Mutating a nanobody against the toxin ParE4

ParE4, from Brevundimonas, belongs to the ParE family of bacterial toxins. The site addressed here is a largely helical surface with a short strand at its edge, and the binder is a nanobody (VHH) of 123 residues. All structures and outcomes below are model predictions, so experiments might show different effects on binding.

Target sequence: MTRLRLSEDAEADLRLIFWQGLEMFGARQTETYISGLEDQLQQLLLFPDTGRLHTDIQPPVRVQPYGAHVIIYEHIDDIVAVLRIRSAREDWTASPLGSDWP

Starting nanobody: QVQLQESGGGLVQAGGSLRLTCALSERLSILYVFGWFRQPPGKEREFVASLDSFILITHYTDSVKGRFTISRDNAENTLYLQMNSLKTEDTAVYYCAAKRKFRNSDPDEYDYWGQGTQVTVSS

The predicted pose of the binder on its target:
Amino acid sequence: MTRLRLSEDAEADLRLIFWQGLEMFGARQTETYISGLEDQLQQLLLFPDTGRLHTDIQPPVRVQPYGAHVIIYEHIDDIVAVLRIRSAREDWTASPLGSDWP
Amino acid sequence: QVQLQESGGGLVQAGGSLRLTCALSERLSILYVFGWFRQPPGKEREFVASLDSFILITHYTDSVKGRFTISRDNAENTLYLQMNSLKTEDTAVYYCAAKRKFRNSDPDEYDYWGQGTQVTVSS
């Protein structure tokens, strides 16, 4: 049975998305966005290979767009491991696994 | 849906310790608020502790502060209640509970409950 895990970095990304969204759009819109992101993560659990595999990135990762973000993850054995949730407007292809938190 | 199962209860002498475990079926535990509740003999179920996994804030009822610790292990998908310096008045059936932080239609109520584990503290 496939399992879903978020890395510590991905959890921090999700919190940052919430706090930034709260400041920019208010609570209602942000909570709706987070709920939709949760739904997308559940879809990846059902269909783990949906995200496009990027072999031009080392190590290779799968990328699934959602709204203004991309979910960067890997599917290995029975685990969908979410590594980051990055802004779609960043150049995440240059550094997919990360920058330091501000 | 979310399924919760408690374990780790038993008989312990006053002053002793137990760690209760709650196995979670949910994979996105960061999006939940978790709670421990207890029902002493002949009494109504009462709040013990809560953990909001998203904002990382805990709350404890006054009678357990400094003695009990709620925590979560994301890798094992498990919620814990560490109970130290146990007293006879801590005797109860202990329940773990969960509610979705962003989808709960009633923010004051827990939606998912375990079946309970008995803790008995002897003098």

Residues are numbered sequentially along each chain, not by an antibody scheme. On the target, the strand supplies L4, R5 and L6. One helical stretch presents E11, L14, R15, F18 and W19, and another presents E31, I34, S35, E38, D39 and Q42. Every mutation is made in the nanobody and judged against the parent, meaning the best design so far.

Trial 1. R103L replaces a CDR3 arginine that forms salt bridges with target E38 and D39. Predicted binding is sharply reduced, and the model cannot place the variant with confidence. Leucine probably suits this acidic patch poorly, since it offers neither charge nor hydrogen bonds.

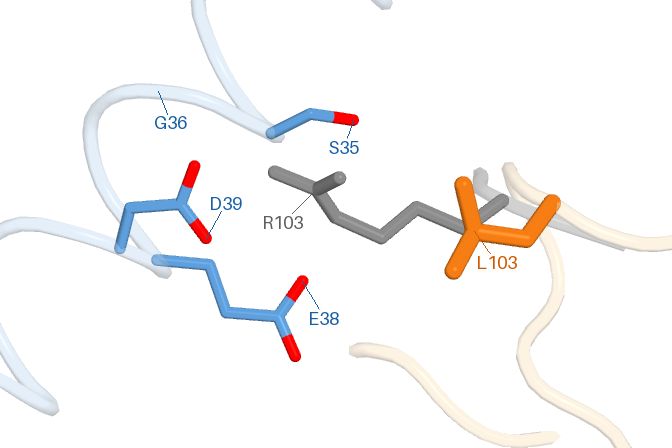
R103L laid onto the parent's pose near target S35, E38 and D39, with the old side chain in gray, the new one in orange and target residues in blue. The close-ups each come from a single predicted structure, whose polar contacts are dashed; the text counts only contacts that most of the models share.

Trial 2. F102N changes the neighboring CDR3 residue, whose ring rests against target F18, E31 and I34. The modelled interaction gets much weaker, and no reliable pose emerges. A small polar amide presumably cannot cover the nonpolar surface of F18 and I34 as the ring does.

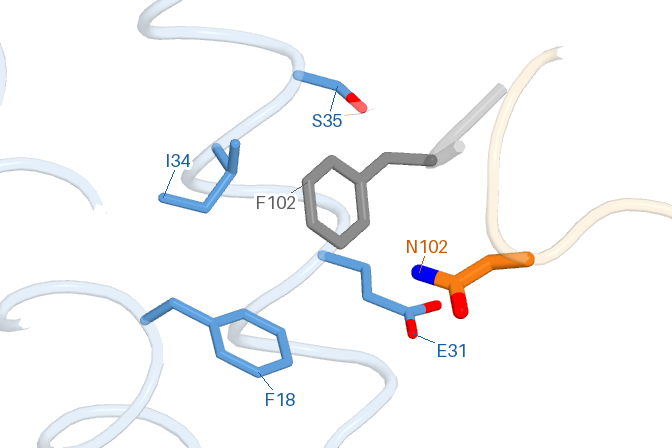
F102N laid onto the parent's pose, with target F18, E31, I34 and S35.

Trial 3. F34Y adds a hydroxyl to a CDR1 phenylalanine that has no consistent contact with the target. The variant is far less likely to bind, by the model, and its placement is uncertain. Interface contacts do not explain this, though the hydroxyl might disturb the nanobody's own packing beneath its loops.

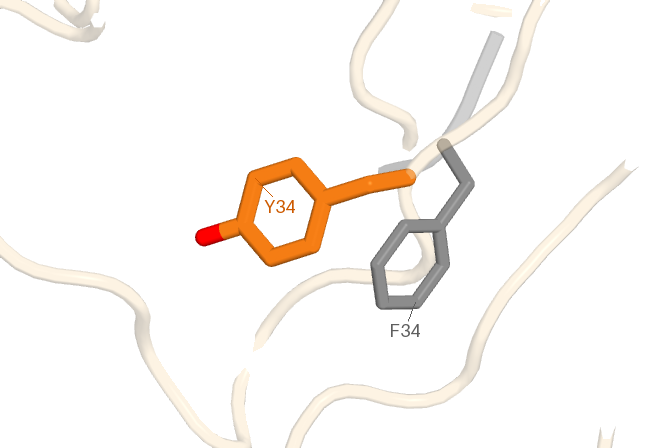
F34Y, with no target residue near enough to be drawn.

Trial 4. R100K keeps the positive charge of a CDR3 arginine that forms a salt bridge with target E38. The modelled interface deteriorates, leaving no dependable pose. Charge alone seems insufficient here, perhaps because lysine lacks the reach and the broad hydrogen-bonding end of arginine.

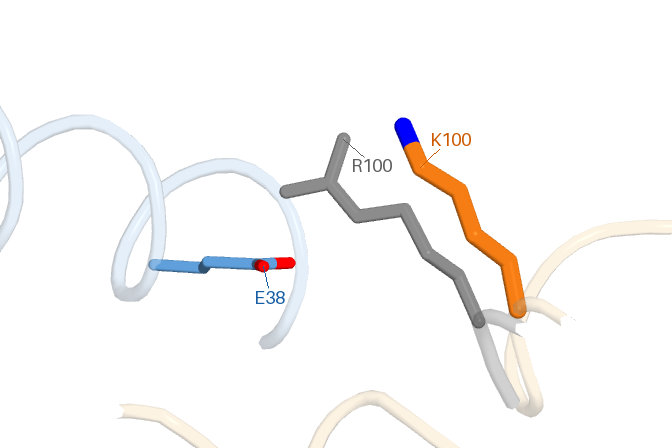
R100K laid onto the parent's pose beside target E38.

Trial 5. L56E puts an acid in CDR2, where leucine lies against target R15. The mutation is predicted to stabilize the complex. E56 forms a salt bridge with R15, and pairing this charge apparently outweighs a loss elsewhere, that of the bridge between nanobody R103 and target E38. The L56E design becomes the parent.

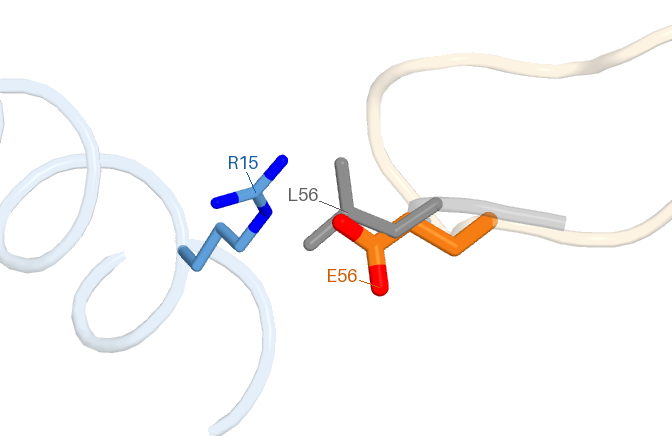
L56E beside target R15.

Trial 6. F54Y adds a hydroxyl to a CDR2 ring that packs against target L14, R15 and F18, while the residue's backbone hydrogen-bonds to R15. Predicted binding falls steeply, and the model settles on no convincing arrangement. The ring's largely nonpolar surroundings may offer the hydroxyl neither room nor a partner.

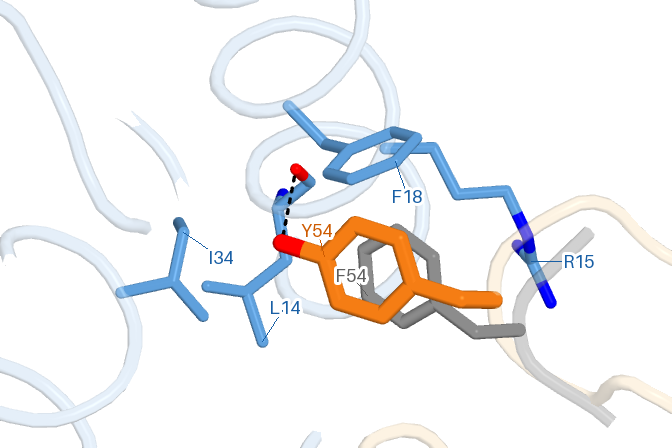
F54Y among target L14, R15, F18 and I34.

Trial 7. F54N exchanges the same ring, with its contacts to target L14, R15 and F18, for a short amide. The modelled interaction becomes much weaker, with no trustworthy pose. Asparagine could in principle keep the backbone hydrogen bond, so the loss of hydrophobic packing is the likelier cause.

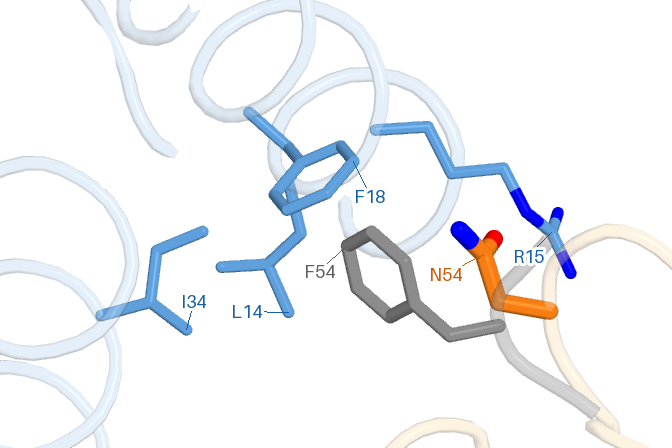
F54N laid onto the parent's pose, with target L14, R15, F18 and I34.

Trial 8. S53G removes the side chain of a CDR2 serine that makes a backbone hydrogen bond to target R15. Predicted binding is reduced. G53 only grazes R15, and the hydrogen bond is gone. Glycine may loosen the loop, which shows how even a backbone contact can depend on the side chain.

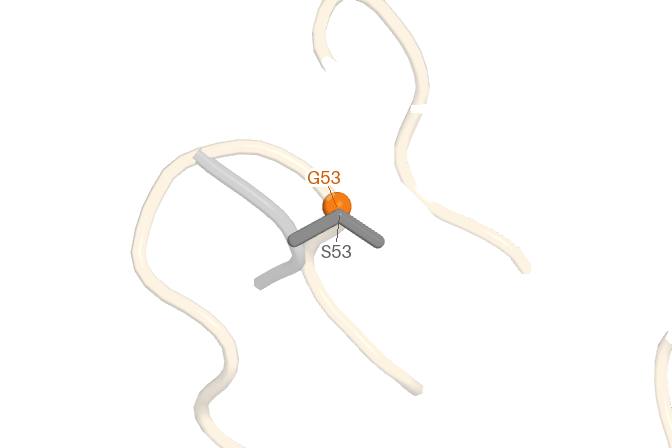
S53G, with no target residue within drawing distance.

Trial 9. I30Y enlarges a CDR1 residue that nestles against target E11 and R15. The mutation is predicted to destabilize the complex severely, and the variant's position on the target is unresolved. A long aromatic side chain probably overfills a space that suits compact, branched isoleucine.

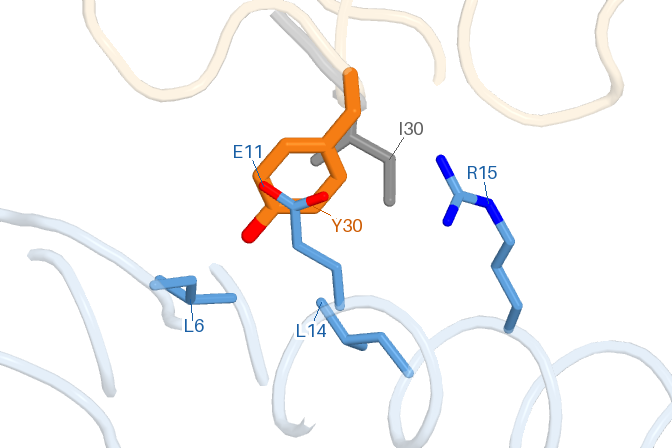
I30Y with target L6, E11, L14 and R15.

Trial 10. R100K is now made in the parent carrying L56E, where the arginine both packs against target E38 and forms a salt bridge with it. The modelled interface deteriorates badly. The nanobody shifts on the target, and K100 pairs with target E11 instead. As in trial 4, lysine seems unable to hold the original arrangement, and a salt bridge in a different pose does not compensate.

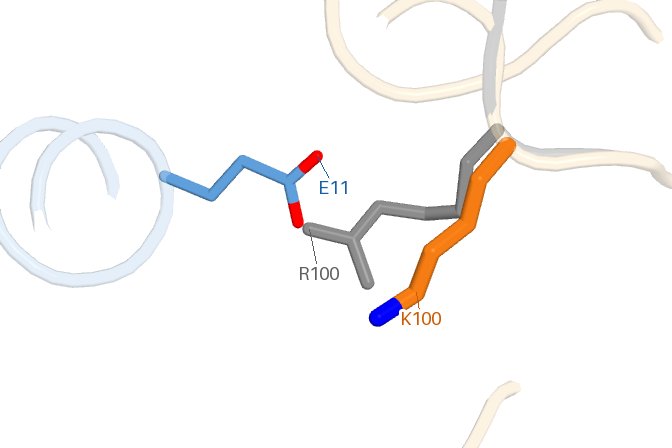
R100K near target E11, with the parent laid onto the variant's pose.

Trial 11. F54W places a larger aromatic where phenylalanine meets target L14, R15 and F18. By the model, binding becomes far less likely, and no pose is well supported. With tyrosine and asparagine also failing, this spot appears to select for the size and shape of phenylalanine as well as its nonpolar character.

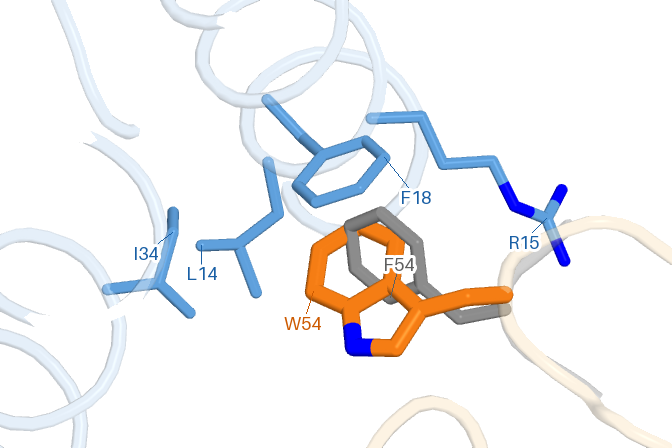
F54W among target L14, R15, F18 and I34.

Trial 12. R103K substitutes lysine for the CDR3 arginine, whose remaining salt bridge in this parent is with target D39. The modelled interaction gets stronger. K103 keeps that bridge, packs against target S35, and hydrogen-bonds to both its side chain and its backbone. Unlike the leucine of trial 1, lysine preserves the charge, and its compact amino group seems to fit this spot better than the end of arginine does. The same exchange thus has opposite effects at positions 100 and 103. R103K joins L56E in the parent.

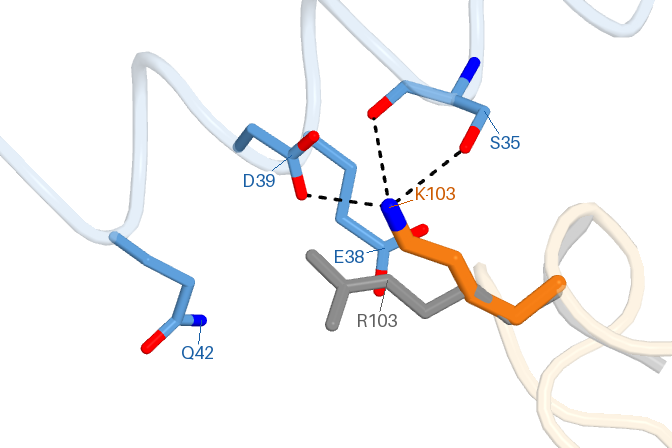
R103K with target S35, E38, D39 and Q42.

Trial 13. I30Y is made in the L56E/R103K parent, again replacing the isoleucine that contacts target E11 and R15. Predicted binding is greatly reduced, and the model finds no credible placement. The change in CDR3 has presumably done nothing to make room for a ring in CDR1.

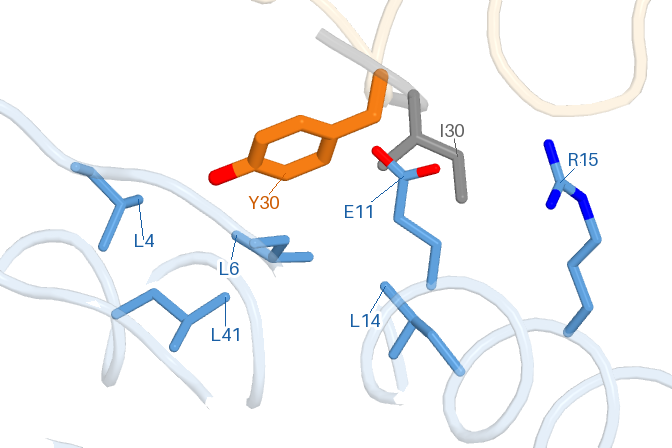
I30Y laid onto the parent's pose, with target L4, L6, E11, L14, R15 and L41.

Trial 14. F54W is also made in this parent, at the ring that lies against target L14, R15 and F18. The complex is predicted to be strongly destabilized, and its geometry is uncertain. Agreement with trial 11 supports the inference that tryptophan is too bulky here.

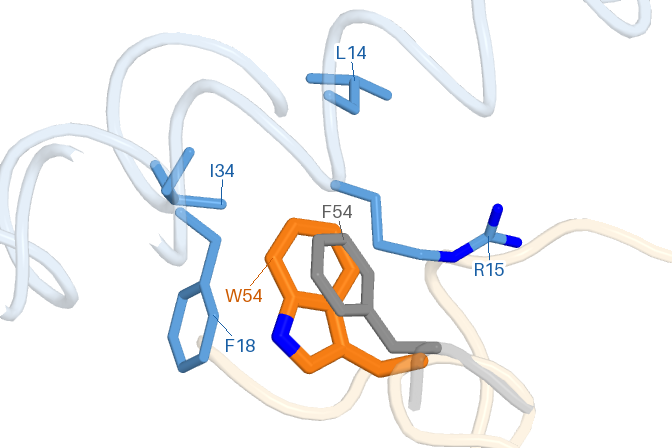
F54W shown with target L14, R15, F18 and I34.

Trial 15. F102L trades an aromatic side chain for an aliphatic one in CDR3. In this parent, F102 packs against target F18, E31, I34 and S35 and makes a backbone hydrogen bond to S35. The modelled interaction gets far weaker. The nanobody moves, and L102 touches target F18, L22, T30 and E31, leaving I34 and S35. Nanobody L31 also loses target E38, and nanobody F54 loses target L14. A like-charge approach between nanobody R27 and target R3 disappears, but that relief is evidently not enough. Together with trial 2, this suggests that the broad ring helps fix the whole pose, a job that hydrophobicity alone cannot do.

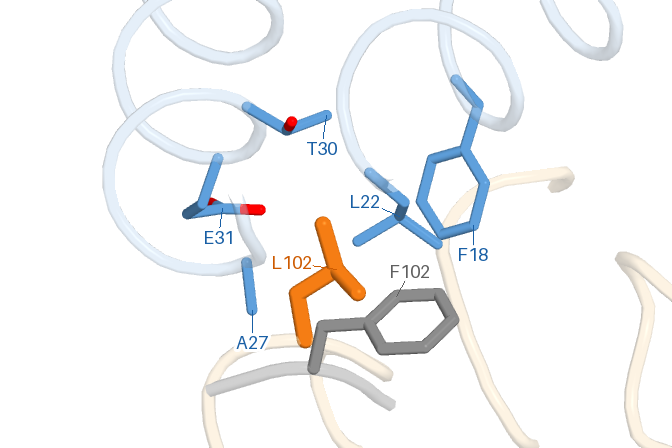
F102L with target F18, L22, A27, T30 and E31, the parent laid onto the variant's pose.

Trial 16. L28E introduces an acid into CDR1. The leucine touched target L4, L6, E38 and L41 in the starting design, but makes no persistent contact in the present parent. The modelled interface improves. E28 packs along target R5 and L6 and hydrogen-bonds to the backbone of L6, while nanobody R27 no longer sits near the like charge of target R3. These changes probably outweigh the repulsion from target E11, which lies close to the new acid. L28E is kept.

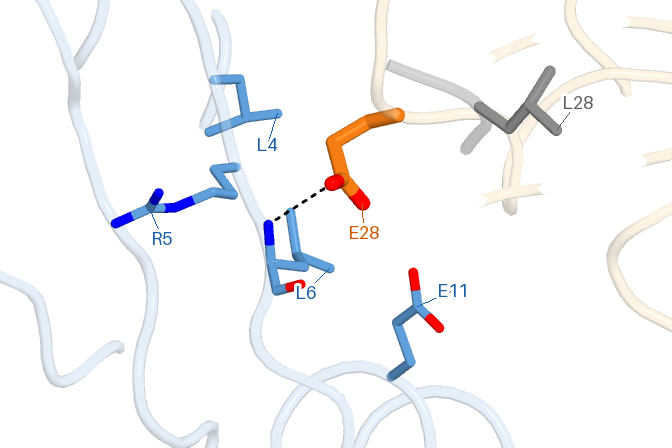
L28E with target L4, R5, L6 and E11, the parent laid onto the variant's pose.

The best design overall is L28E/L56E/R103K. Its predicted binding is greatly improved over that of the starting nanobody, and its interface is modelled with confidence.

Final nanobody: QVQLQESGGGLVQAGGSLRLTCALSERESILYVFGWFRQPPGKEREFVASLDSFIEITHYTDSVKGRFTISRDNAENTLYLQMNSLKTEDTAVYYCAAKRKFKNSDPDEYDYWGQGTQVTVSS

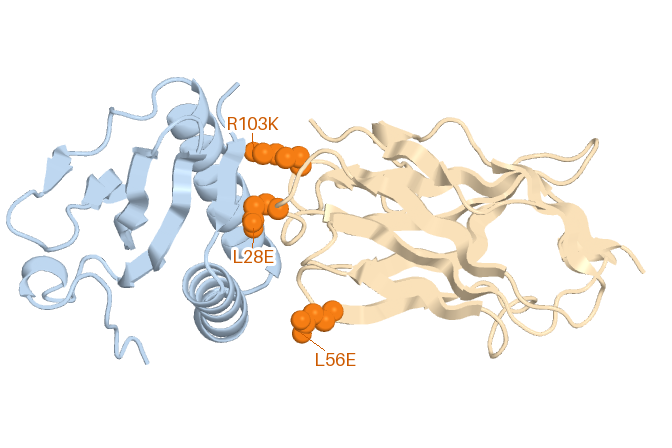
The whole final complex, with the target in pale blue, the nanobody in pale orange and the side chains that differ from the start as orange spheres.

The predictions favor a binder with closely fitted hydrophobic residues at the center of the site. Phenylalanine is preferred at nanobody position 54, against target L14, R15 and F18, and at 102, against target F18, E31, I34 and S35. Isoleucine at 30 suits the space beside target E11 and R15. Nanobody L31 and I55 also pack against target E38 and W19, respectively, although neither was varied.

Around this center, the model favors specific polar partners. Target R15 is well served by glutamate at position 56 and by the backbone contacts of nanobody S53 and F54. Target E38 favors arginine at 100, whereas S35 and D39 favor lysine at 103. At the edge of the site, glutamate at 28 reaches the backbone of the target's strand.

The changes to avoid, by these predictions, are tyrosine, tryptophan or asparagine at 54, leucine or asparagine at 102, tyrosine at 30 or 34, glycine at 53, lysine at 100 and leucine at 103. Several of these look conservative, so on this target a substitution is best judged by its fit at the particular position as well as by its chemical class.